Client: The target is a DUF6892 domain-containing protein from Streptomycetaceae: MTAFRDFNFKLLVVEQLMYWDKTLTPEFSLREHMRARGVEDLDAYVEEKELEYTVLDEARAYFEALEIPAELLATVEELTFDGGHQAFMECAPVWDGEDDLFDVRSLDDLDLLPNLKLFTGARELTLTIPDAVEVLEARGIATR

The starting minibinder has 63 residues: SRRSRRLFKQFLRQTNYIINKNEYYARKSHEENGLDPEDPMTPEELRALMADLRELIRKYRAQ

Predicted structure:
């Protein structure tokens, strides 16, 4: 059983495996997930509940409970941090990328990715983790 | 206007994402199939463009 310590780091892994490689299935769609739960109009739901710029509880619960087998984690050779990630939009359907909602706060979960070789967007991590580039490079992970 | 600036920042973010994702796919395709001569940009050229765009985005976000 593999547990992530940082939710936002887990979302980077989900982006790579579920939305880029498509080896983590099934693909999560918040709109479809909420429709199955009786919310036909997600936009109206978010507006009425005043959930703009937040991670919806339903998405947080889904991704927190999501099991990613160690065999699949071993296939992760690259990660990217990018404010445009689909995993972020599937958690916070109304979000403009101008805050720290999805900032990665810990790189402890690097231990879960034995074959990670490249991290794109590492400079963006330094706003919250000032030595992020040094930590990655010390582990043999190229940064750009 | 403030609305125009916000929409432009969102555009830059979405553009950055599309470039990152397509760079990844281009590198994977090159590994499996070789460079496509119909592709206007090699993976290396796209990575360089992406680096330039990332710096430009960083500049505007800092202002």
């Amino acid at each position: 059983m593999t547990a992530f310590r940082d939710f936002n780091f887990k979302l980077l892994v989900v982006e790579q495996l579920m939305y880029w490689d498509k080896t983590l299935t099934p693909e999560f769609s918040l709109r479809e997930h909420m429709r199955a739960r009786g919310v036909e109009d997600l936009d109206a739901y978010v507006e009425e509940k005043e959930l703009e710029y937040t991670v919806l509880d339903e998405a947080r619960a889904y991704f927190e409970a999501l099991e990613i087998p160690a065999e699949l984690l071993a296939t992760v050779e690259e990660l990217t941090f990018d404010g445009g990630h689909q995993a972020f939009m599937e958690c916070a359907p109304v979000w403009d990328g101008e805050d720290d909602l999805f900032d990665v706060r810990s790189l402890d979960d690097l231990d879960l990715l034995p074959n990670l070789k490249l991290f794109t967007g590492a400079r963006e991590l330094t706003l919250t983790i000032p030595d992020a580039v040094e930590v990655l490079e010390a582990r043999g992970i190229a940064t750009r | 206007s403030r609305r125009s600036r916000r929409l432009f920042k969102q555009f830059l973010r979405q553009t950055n994402y599309i470039i990152n994702k397509n760079e990844y796919y281009a590198r994977k395709s090159h590994e499996e199939n070789g460079l496509d001569p119909e592709d206007p940009m090699t993976p290396e050229e796209l990575r360089a463009l992406m680096a330039d765009l990332r710096e430009l985005i960083r500049k505007y976000r800092a202002q």

Where do they meet?

Consultant: Mostly along the binder's first helix. Its K9 and R13 face the target loop around D96, Y17 and N20 lie by target D82, and K21, Y24 and Y25 gather around target W20. All structures and effects on binding here are computed predictions, not measurements.

Client: True or false: R to M at position 13 with Y to R at position 24 would cost some binding.

Consultant: True, a large loss is predicted. Binder R13 hydrogen-bonds to the target's D96 backbone, and Y24 to target Q16 and D21. The mutant has no reliable pose, so its contacts are unknown.

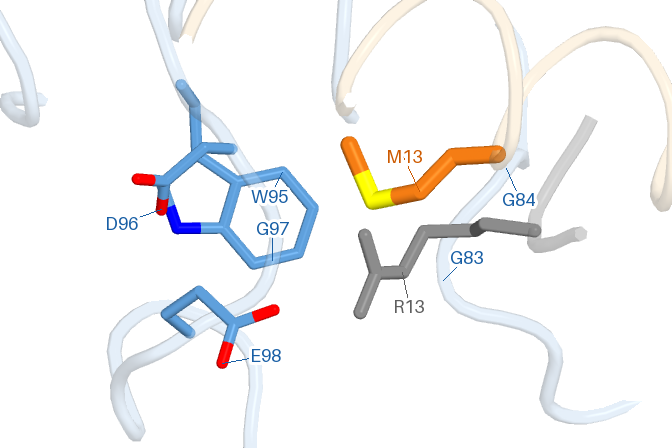
R to M at position 13, old side chain gray and new orange, with target residues including G83 and D96 in blue. Each close-up shows one of several predicted models, with close polar atoms joined by dashes; the discussion ignores those that don't recur across predictions.

Client: Would N to Q at position 20, S to R at 29 and L to I at 53 compromise the hold?

Consultant: Unlikely; it is predicted to tighten greatly, making this the parent sequence. Binder Q20 keeps the hydrogen bond to target D82 but leaves T80, while positions 29 and 53 have no steady target contact before or after. Binder Q10 gains a bond to the target's W95 backbone, though the contacts hardly explain so large a gain.

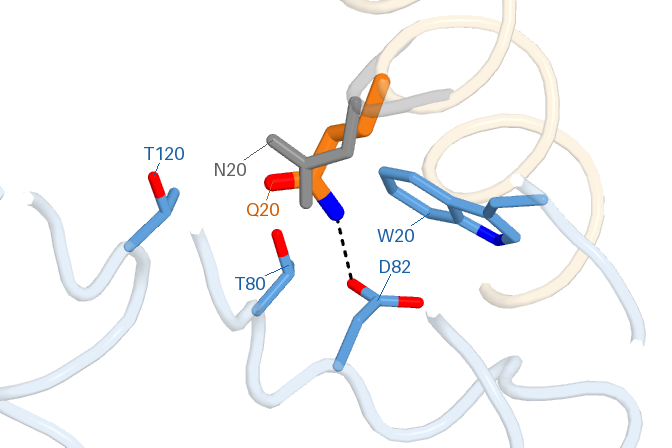
N to Q at position 20, with target T80 and D82.

Client: Estimate whether Q to V at position 20 with K to W at 21 improves, impairs or maintains binding.

Consultant: It is expected to impair it severely, leaving no dependable pose. Valine cannot make glutamine's hydrogen bond to target D82, and tryptophan may be too bulky where lysine reaches the target's Y19 backbone.

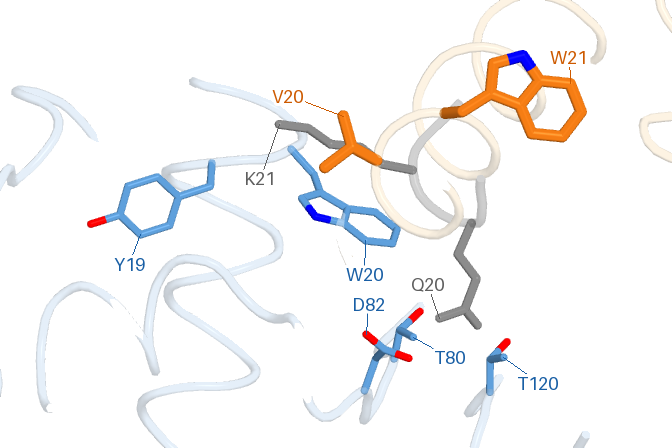
Q to V at position 20 and K to W at 21, overlaid on the parent pose by target Y19, W20 and D82.

Client: Is R to V at position 13 with K to I at 21 an improvement on the parent sequence?

Consultant: No, a long step backward in the prediction, with placement uncertain. Neither branched hydrocarbon can replace the side-chain hydrogen bonds to the target backbone at D96 and Y19.

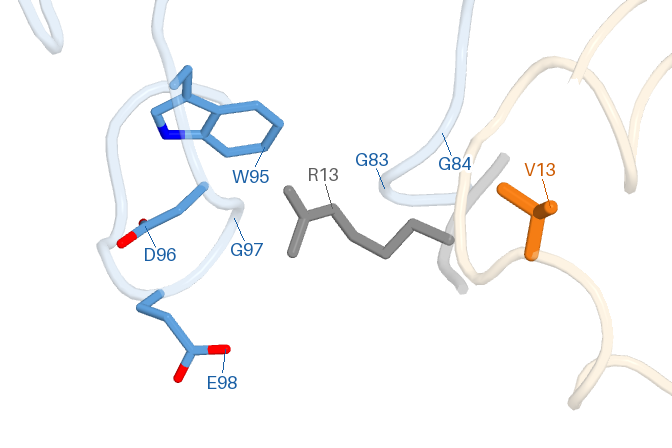
R to V at position 13, overlaid on the parent pose by target G83 and D96.

Client: Is binding gained or reduced with Q to M at position 14, N to K at 16 and Y to G at 24?

Consultant: Predicted binding is sharply reduced, and no trustworthy pose emerges. In the parent sequence, Q14 touches target M89 and N16 bonds to target D82. Glycine removes the ring resting against target W20, one plausible cause.

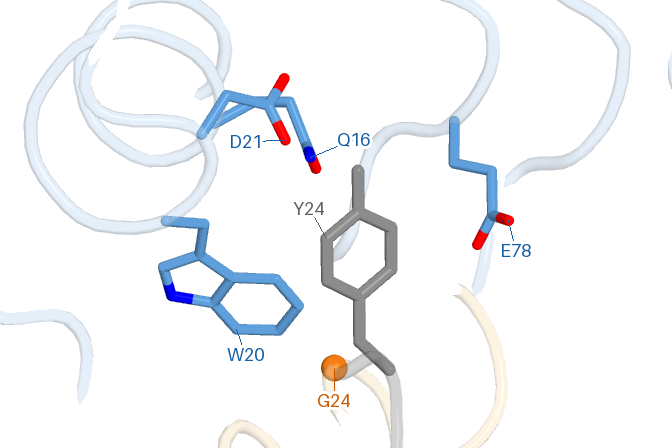
Y to G at position 24, overlaid on the parent pose by target Q16, W20 and D21.

Client: True or false: Y to G at position 17 with Q to N at 20 would cost some binding.

Consultant: False; binding is predicted to be retained, and the parent sequence stays. Glycine gives up tyrosine's contacts with target E15, W20, G84 and H85. Its backbone bonds to target D82 and binder N20 meets target T80, which may compensate.

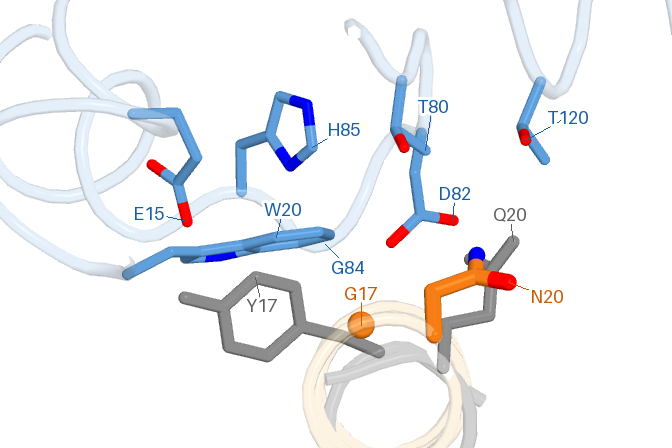
Y to G at position 17 and Q to N at 20, with target W20, T80 and D82.

Client: Would R to L at position 13 with N to P at 16 compromise the hold?

Consultant: Unlikely; the modelled hold stays about the same, and neither is carried forward. Leucine loses arginine's bond to the target's D96 backbone but lies against G83, W95, D96 and G97. Proline only grazes target D82, suggesting asparagine's hydrogen bond there is dispensable.

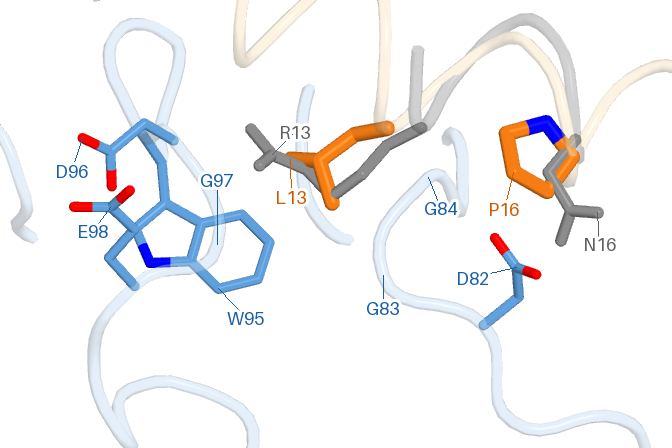
R to L at position 13 and N to P at 16, with target D82, W95 and D96.

Client: Estimate the effect of R to K at position 6, K to F at 9 and R to P at 13.

Consultant: They are predicted to impair binding. Binder position 6 keeps target V94 but loses Y53 and D96, and phenylalanine trades target E98 for D96. Proline scarcely reaches the target and may strain the helix.

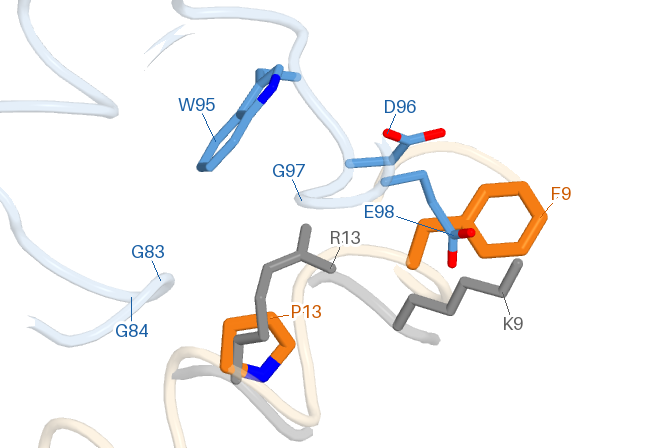
R to P at position 13 and K to F at 9, with target G83, D96 and E98.

Client: Does K to H at position 9 with K to L at 21 improve on the parent sequence?

Consultant: No, it is a major predicted setback, without a credible pose. The lysines contact target E98, Y19 and W20, and losing their positive charges may suit this acidic site poorly.

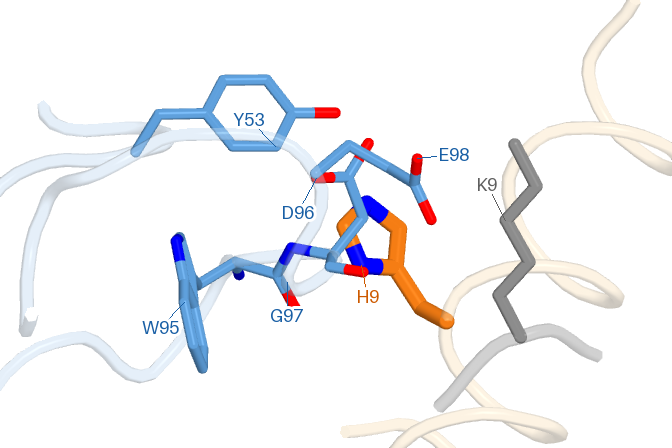
K to H at position 9, overlaid on the parent pose by target D96 and E98.

Client: Is binding gained or reduced with R to L at position 13 and Q to N at 20?

Consultant: Gained, by prediction, and this becomes the parent sequence. Leucine rests on target G83 and D96 without arginine's hydrogen bond. The shorter asparagine keeps its bond to target D82 and regains T80, while binder Y17 adds a backbone bond to target D82. Each substitution also appears in a neutral mutant, so neither earns sole credit.

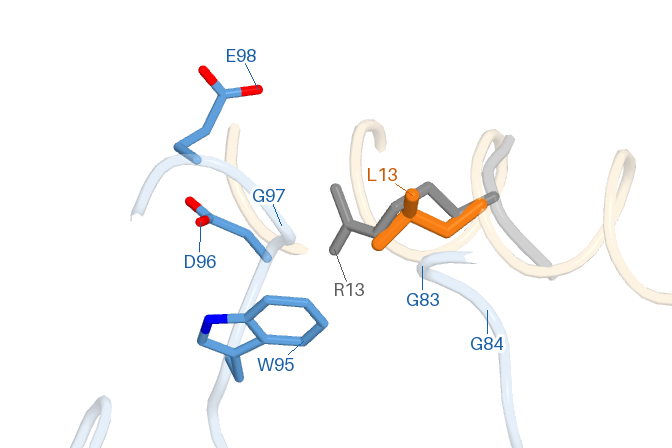
R to L at position 13, with target G83 and D96.

Client: True or false: K to R at position 9, Y to L at 24 and R to L at 27 would cost some binding.

Consultant: True, much of the computed binding is lost, and the pose is unresolved. Position 9 stays positive, but the leucines can supply neither tyrosine's hydrogen bonds nor binder R27's salt bridge to target E78.

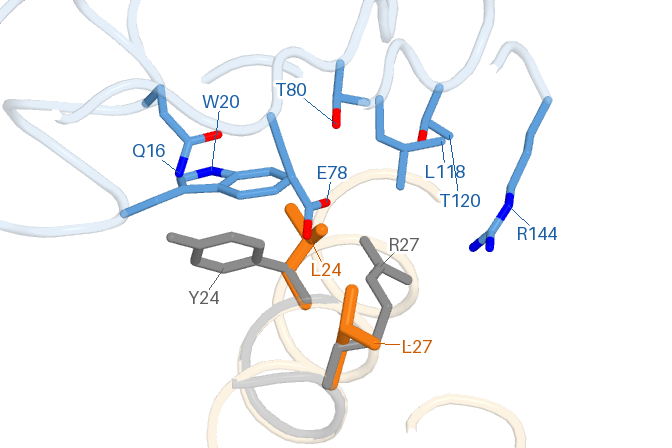
Y to L at position 24 and R to L at 27, overlaid on the parent pose by target W20 and E78.

Client: Would K to A at position 9 with E to Q at 38 compromise the hold?

Consultant: Yes, a weaker hold is expected. Alanine hardly reaches target D96 and E98, where lysine rests. In the binder's loop, neutral glutamine forfeits the salt bridge to target R144.

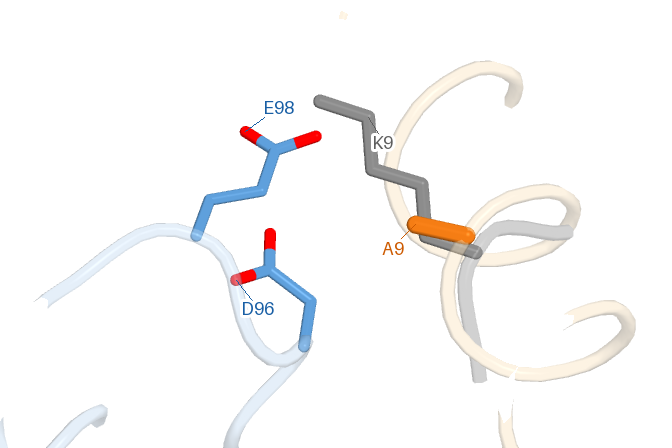
K to A at position 9, with target D96 and E98.

Client: Estimate what L to Q at position 13 with Y to N at 24 does to binding.

Consultant: It impairs modelled binding greatly, and the pose shifts. Glutamine trades target D96 for G84. Asparagine bonds to target T120 and R144 instead of Q16 and D21, so new hydrogen bonds apparently do not make up for the lost packing.

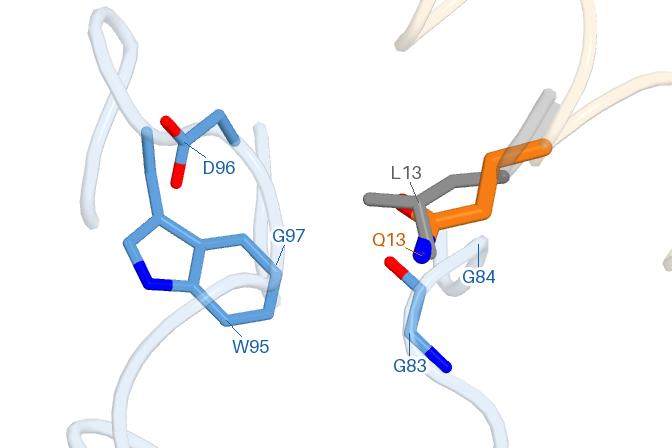
L to Q at position 13, with target G83, G84 and D96.

Client: Is the mutant with N to H at position 20, K to M at 21 and Y to I at 25 an improvement?

Consultant: No, a predicted step backward. Histidine still bonds to target D82 but loses T80. Methionine touches target W20 without lysine's bond to Y19, and isoleucine loses tyrosine's grip on target W20. Hydrophobic contact alone seems insufficient here.

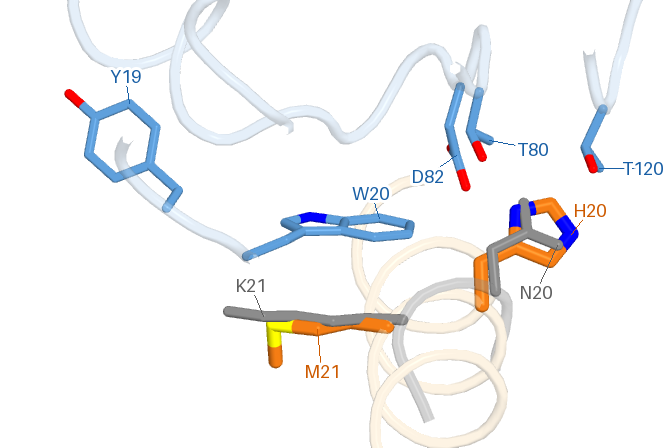
N to H at position 20 and K to M at 21, with target Y19, W20 and D82.

Client: Is binding gained or reduced with Y to F at position 17, N to Y at 20 and E to I at 38?

Consultant: Heavily reduced, the prediction says. Phenylalanine keeps some packing but loses the hydrogen bonds to target E15 and W20. The new tyrosine touches target D82 without asparagine's bond, and isoleucine drops the bridge to target R144. Any of these polar losses could contribute.

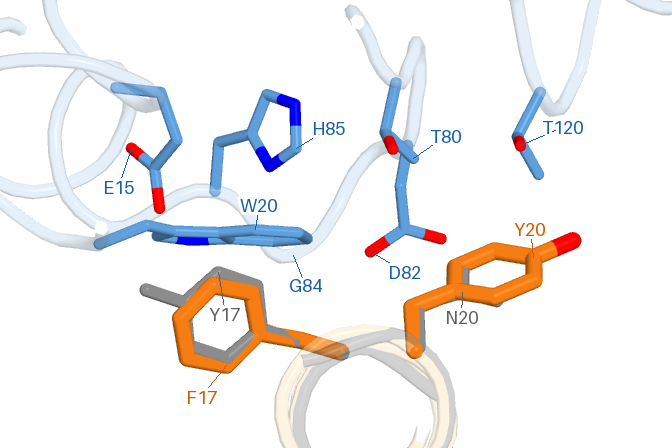
Y to F at position 17 and N to Y at 20, with target E15, W20 and D82.

Client: True or false: N to G at position 16, E to D at 38 and I to L at 53 would cost some binding.

Consultant: False; expected binding is about equal, and the parent sequence stands. Aspartate preserves the bridge to target R144, while binder positions 16 and 53 make little or no target contact either way.

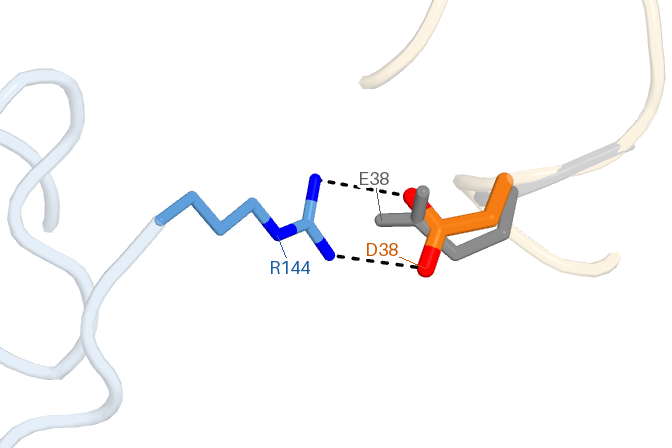
E to D at position 38, with target R144.

Client: Would K to G at position 9, Y to F at 17 and E to D at 38 compromise the hold?

Consultant: Yes, severely, according to the prediction. The bridge to target R144 survives, which points toward the other substitutions. Glycine loses most of lysine's contact with target D96 and E98 and may loosen the helix, while phenylalanine lacks the hydroxyl that bonds to target E15 and W20.

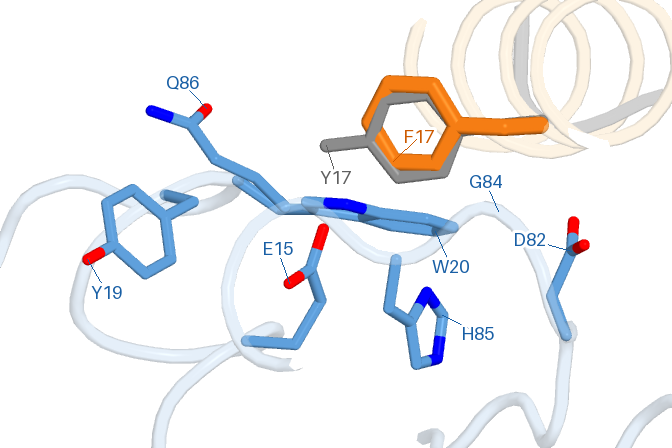
Y to F at position 17, with target E15, W20 and H85.

Client: Which design ranks highest overall?

Consultant: The best predicted binder is this one: SRRSRRLFKQFLLQTNYIINKNEYYARKRHEENGLDPEDPMTPEELRALMADIRELIRKYRAQ

It carries R to L at position 13, S to R at 29 and L to I at 53, with position 20 back at N. Its interface is confidently modelled, and its predicted binding is far better than the start's.

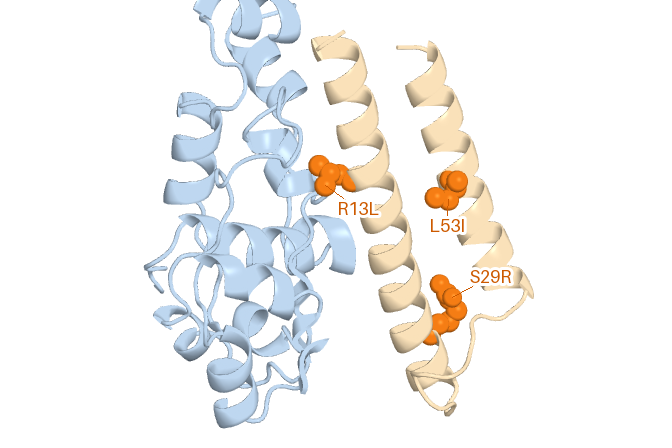
The final complex, target pale blue and binder pale orange, with side chains that differ from the start as orange spheres.

Client: What does this target want from a binder?

Consultant: The predictions favor a helix whose side chains both pack and hydrogen-bond around target W20: binder Y17, K21, Y24 and Y25. They also favor a compact amide at binder position 20 for target T80 and D82, leucine at 13 against target G83 and D96, and lysine at 9 beside target D96 and E98. Binder R27 pairs with target E78, and either acidic residue at binder position 38 suits target R144. Binder position 16 looks tolerant.

They argue against replacing binder K9, K21 or Y24, or removing the charge at 38, since every such mutant fares worse, though always alongside other substitutions. Phenylalanine at 17 also looks risky, yet glycine there is tolerated in one mutant, so that tyrosine appears preferred rather than essential.